The target is a ROK family protein from Phytohabitans houttuyneae.

Target sequence: MTREVVVAVDVGGTQMKCALVGRGGVLRHRERHPTAGRADLVGAILDVARGLAERARAEGCVPTAAGVVVPGVVDEARGVAVKAANLPLREVPLRDLLTDHLDLPAALGHDVRAGALAEARLGAGRHADNVLLDPDLVVVGGGLSRAGAALLDPLRAALRQRLPFLREPWVVAAALGDEAGCLGAGLLAEGAR

Starting minibinder: DIEAERFVEINGGMVSVLARPKGKKIVVVIMFDKKELTKEDIEEHADLILEQRKKVEEKIKKQ

All structures and binding outcomes described here come from computation, not measurement.

## Candidate 1: D47I

Asp47, on the binder's helix, lies against the target's Arg162 and forms a salt bridge with it. With isoleucine there, predicted affinity is about the same, so the starting design remains the parent sequence, the best so far and the one being edited. Ile47 still touches Arg162, although binder residues Glu43 and Ala46 stop packing against it. This salt bridge appears dispensable.

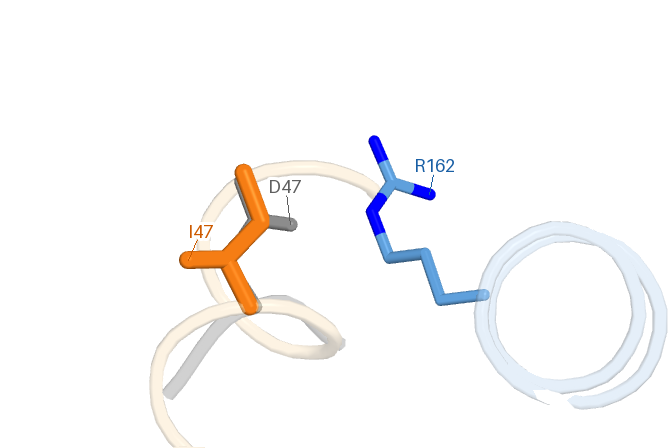
D47I beside target Arg162, with the old side chain in gray, the new one in orange and target residues in blue. Dashes in these pictures mark polar contacts in a single prediction; the text counts only contacts that most of the models share.

## Candidate 2: E5F and E57N

Glu5, on the binder's first strand, pairs with target Arg113. The helix's Glu57 pairs with target Arg167 but also sits near the like-charged Asp136. Replacing both is predicted to be tolerated, without a gain, and neither substitution is kept. Phe5 rests against Arg113, while Asn57 has no lasting contact. Nonpolar packing may make up for the lost charge pair at position 5.

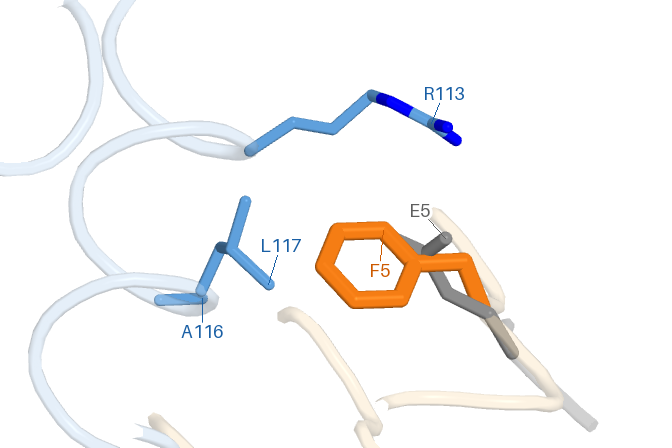
E5F with target Arg113, Ala116 and Leu117.

## Candidate 3: L18V and M31N

Leu18, on the binder's second strand, grazes target Ala116, Leu117 and Ala120, and Met31, on the third, covers target Val112 and Gly141. In silico, this candidate comes out level with the parent sequence, which stays. Val18 settles against Ala120. Asn31 keeps methionine's partners and adds a hydrogen bond to the target's Gly142 backbone, which may only repay the cost of taking an amide out of water.

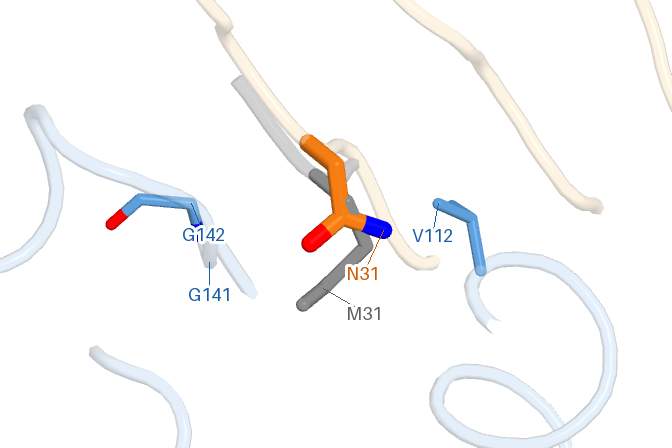
M31N with target Val112, Gly141 and Gly142.

## Candidate 4: D47E

This substitution lengthens the binder acid that pairs with target Arg162. Predicted affinity hardly moves, and aspartate is retained. Glu47 makes the same packing contact and salt bridge, probably because the flexible arginine can accommodate either length.

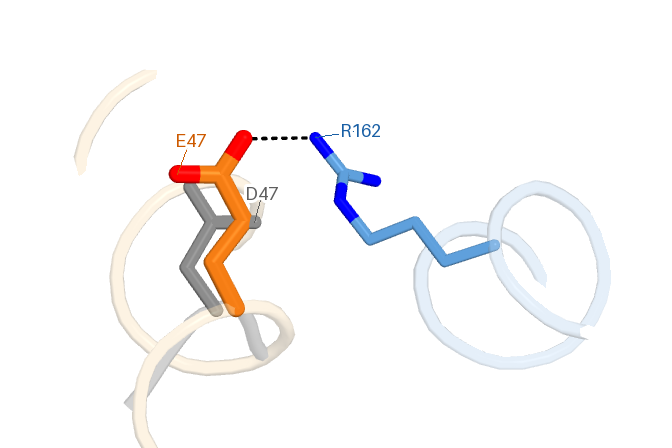
D47E next to target Arg162.

## Candidate 5: E57L

Leucine replaces binder Glu57, removing both its attraction to target Arg167 and its repulsion from target Asp136. The predicted effect is neutral, and the parent sequence stands. Leu57 finds no stable partner. As with asparagine here, the two electrostatic changes may roughly cancel.

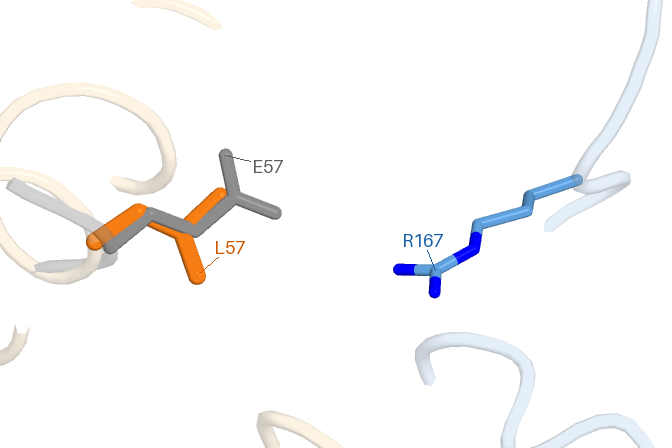
E57L near target Arg167.

## Candidate 6: I42V

Ile42, on the binder's helix, sits in a hydrophobic patch made by target Leu151, Pro154 and Leu155. Trimming it to valine is predicted to be tolerated, with no benefit to carry forward. Val42 loses Leu151 but holds Pro154 and Leu155, which seems to be enough.

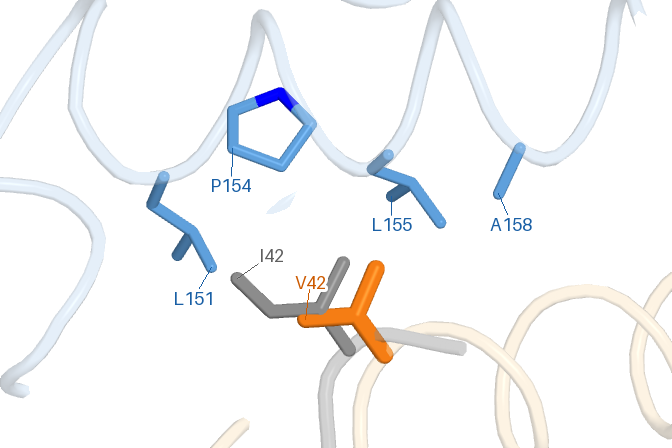
I42V among target Leu151, Pro154, Leu155 and Ala158.

## Candidate 7: K24L

Lys24 reaches from a binder loop to touch target Asp129. Leucine leaves predicted affinity essentially unchanged and is not adopted. It only brushes target Asp136, suggesting that the lysine's contact contributes little.

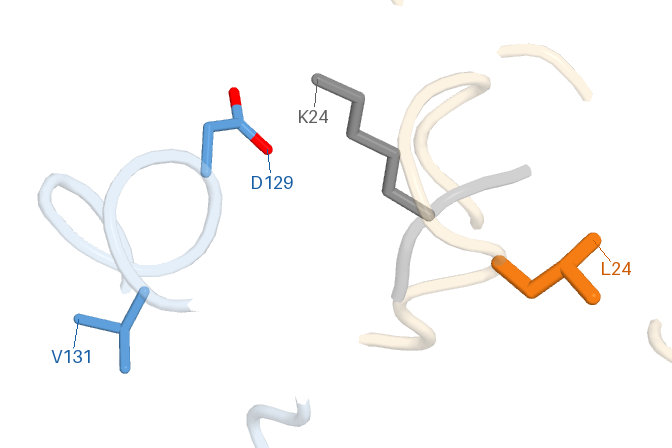
K24L with target Asp129 and Val131.

## Candidate 8: E5G

Glycine removes the side chain that binder Glu5 uses to pack and pair with target Arg113. Predicted affinity falls, and Glu5 stays. The binder cannot be placed reliably on the target, so contacts offer no explanation. Since phenylalanine is tolerated here in candidate 2, lost packing or glycine's poor fit in a β-strand is a likelier cause than charge alone.

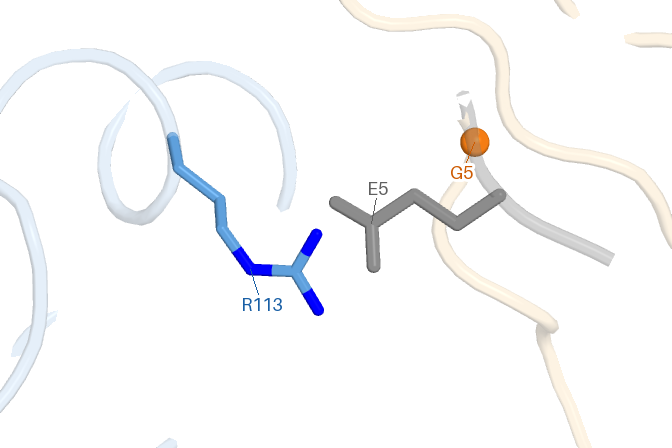
E5G beside target Arg113.

## Candidate 9: M31I

Binder Met31, which lies over target Val112 and Gly141, becomes a branched isoleucine. The candidate is predicted to bind about as tightly as the parent sequence and is set aside. Ile31 touches the same residues. Taken with the asparagine variant, this suggests that various medium-sized side chains can fill the space.

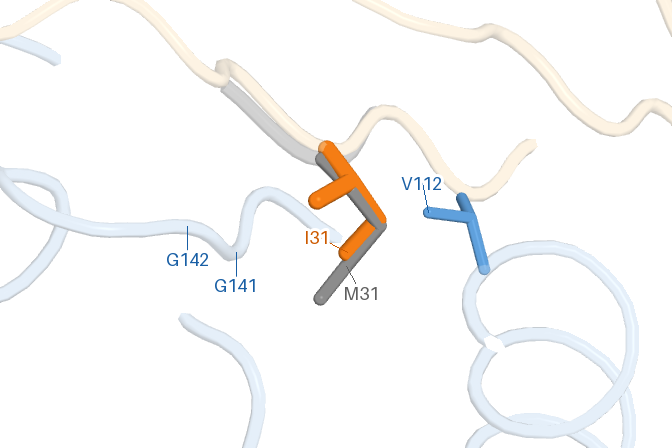
M31I with target Val112, Gly141 and Gly142.

## Candidate 10: F7L

Phe7, on the binder's first strand, lies against target His110, Val112 and Arg113. With leucine in its place, predicted affinity rises sharply, and this becomes the parent sequence.

Leu7 keeps His110 and Arg113 but gives up Val112. On the neighbouring binder strand, Ser16 now meets target Val112 and Arg113, and Leu18 meets target Leu117. Binder Met14, Lys24 and Val28 lose their packing against Val112, Asp129 and Val138, respectively. One plausible reading is that the rigid ring holds the binder's sheet off the target helix, and the smaller leucine lets it settle.

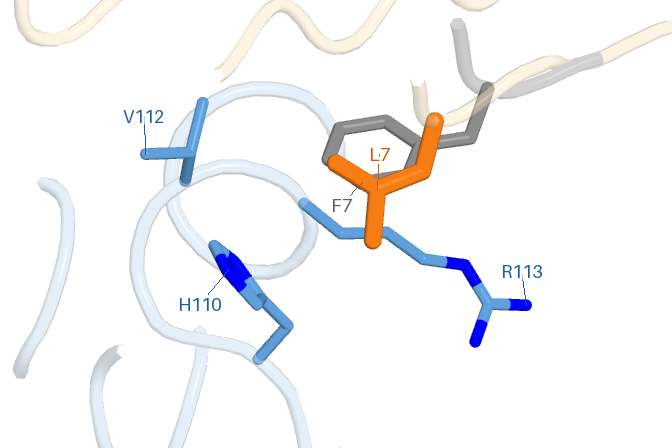
F7L with target His110, Val112 and Arg113.

## Candidate 11: V28T and K35E

Val28, on the binder's third strand, makes backbone hydrogen bonds with target Leu137 and Val139, while Lys35, in a binder loop, skims target Gly143. The double substitution outperforms the parent sequence in silico, and both changes are carried forward.

Thr28 preserves the backbone bonds, as suits another β-branched residue, and Glu35 lightly touches target Leu144. These contacts do not explain the gain, and neither substitution can be credited on its own.

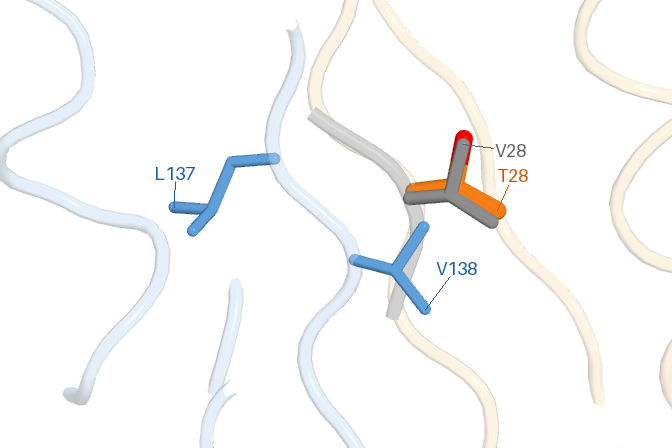
V28T alongside target Leu137 and Val138.

## Candidate 12: K22E

In the new parent sequence, Lys22 on the second strand leans on target Arg126 and Ala128. Reversing its charge makes little difference to predicted affinity, so lysine remains. Glu22 forms no salt bridge with Arg126 and merely grazes target His127, while binder Leu37 gains a contact with target Leu151. A nearby opposite charge evidently does not guarantee a pairing.

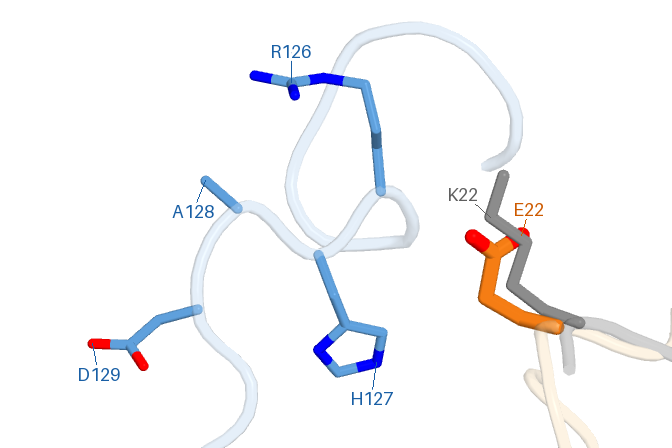
K22E with target Arg126, His127, Ala128 and Asp129.

## Candidate 13: K24N and E43K

Binder Lys24 now has no consistent partner, whereas Glu43, on the binder's helix, holds target Arg162 through a salt bridge and a backbone hydrogen bond. Together the substitutions are predicted to be damaging, and they are dropped. Asn24 remains unengaged, and Lys43 scarcely reaches Arg162. Putting a positive charge beside the arginine is the likelier cause, though it is not tested alone.

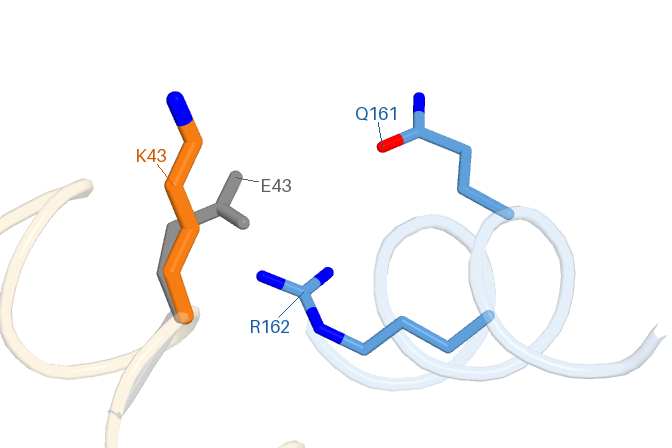
E43K near target Gln161 and Arg162.

## Candidate 14: R20I and G23A

Arg20, on the binder's second strand, packs against target Ala120 and hydrogen bonds to its backbone. Gly23, in the following loop, just touches target Asp129. This candidate is predicted to bind far more weakly and is discarded.

Ile20 makes only glancing contact with Ala120, and Ala23 still brushes Asp129. Farther along the sheet, binder Ser16 loses target Val112 and Arg113, while Leu7 and Met14 pick up Val112, resembling the arrangement before F7L. Isoleucine may lack the necessary reach, or the loop may need glycine's flexibility.

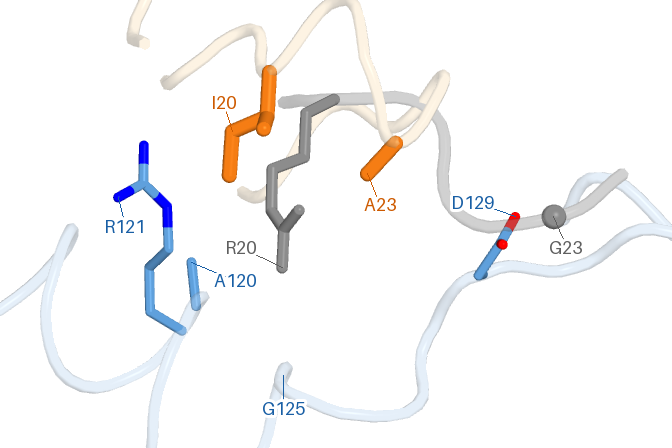
R20I and G23A with target Ala120, Arg121, Gly125 and Asp129.

## Candidate 15: R20W

Tryptophan replaces binder Arg20, with its packing and hydrogen bond at target Ala120. Predicted affinity holds steady, and the parent sequence is kept. Trp20 loses the hydrogen bond but still lies against Ala120. That suggests reach and packing matter more here than the bond or the charge, although G23A could still account for the previous result.

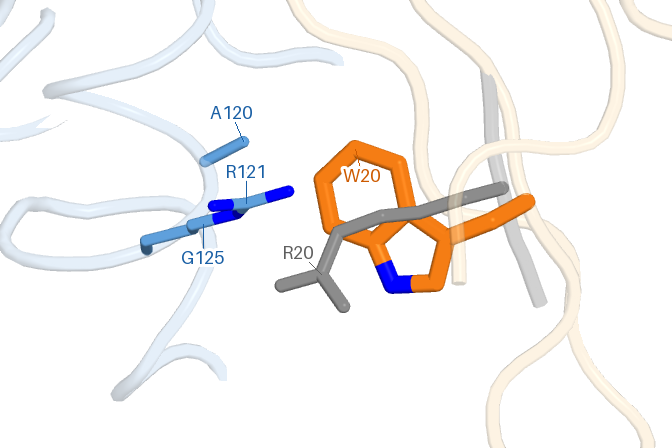
R20W with target Ala120, Arg121 and Gly125.

## The resulting design

The best design overall is candidate 11, which carries F7L, V28T and K35E. It is predicted to bind far more tightly than the starting design, and its interface is modelled with confidence.

Final sequence: DIEAERLVEINGGMVSVLARPKGKKIVTVIMFDKEELTKEDIEEHADLILEQRKKVEEKIKKQ

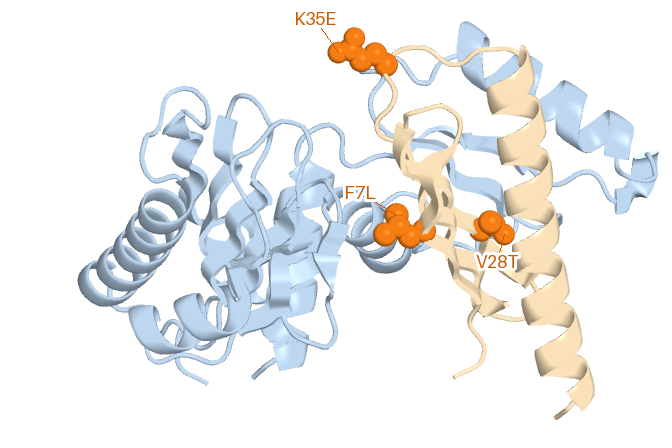
The final complex, with the target in pale blue, the binder in pale orange and side chains that differ from the start as orange spheres.

## What this target wants from a binder

The predictions favor a binder strand, here residues 26 to 32, that pairs backbone to backbone with target Leu137, Val139, Gly141 and Gly143. Beside it, nonpolar helix residues at binder positions 42, 46, 49 and 50 cover the target surface around Leu155 and Leu159. Of these, only position 42 is varied, and it accepts isoleucine or valine.

Against the target's His110 to Ala120 stretch, the models prefer leucine to phenylalanine at binder position 7, the clearest gain from a single substitution. Position 20 appears to suit a large side chain that reaches Ala120, while position 31 accepts several medium-sized ones. Thr28 and Glu35 are favored as a pair. An acid at position 43, facing target Arg162, seems worth keeping, whereas the salt bridges from positions 47 and 57 each look optional.

The predictions argue against glycine at binder position 5, lysine at 43 combined with asparagine at 24, and especially isoleucine at 20 combined with alanine at 23.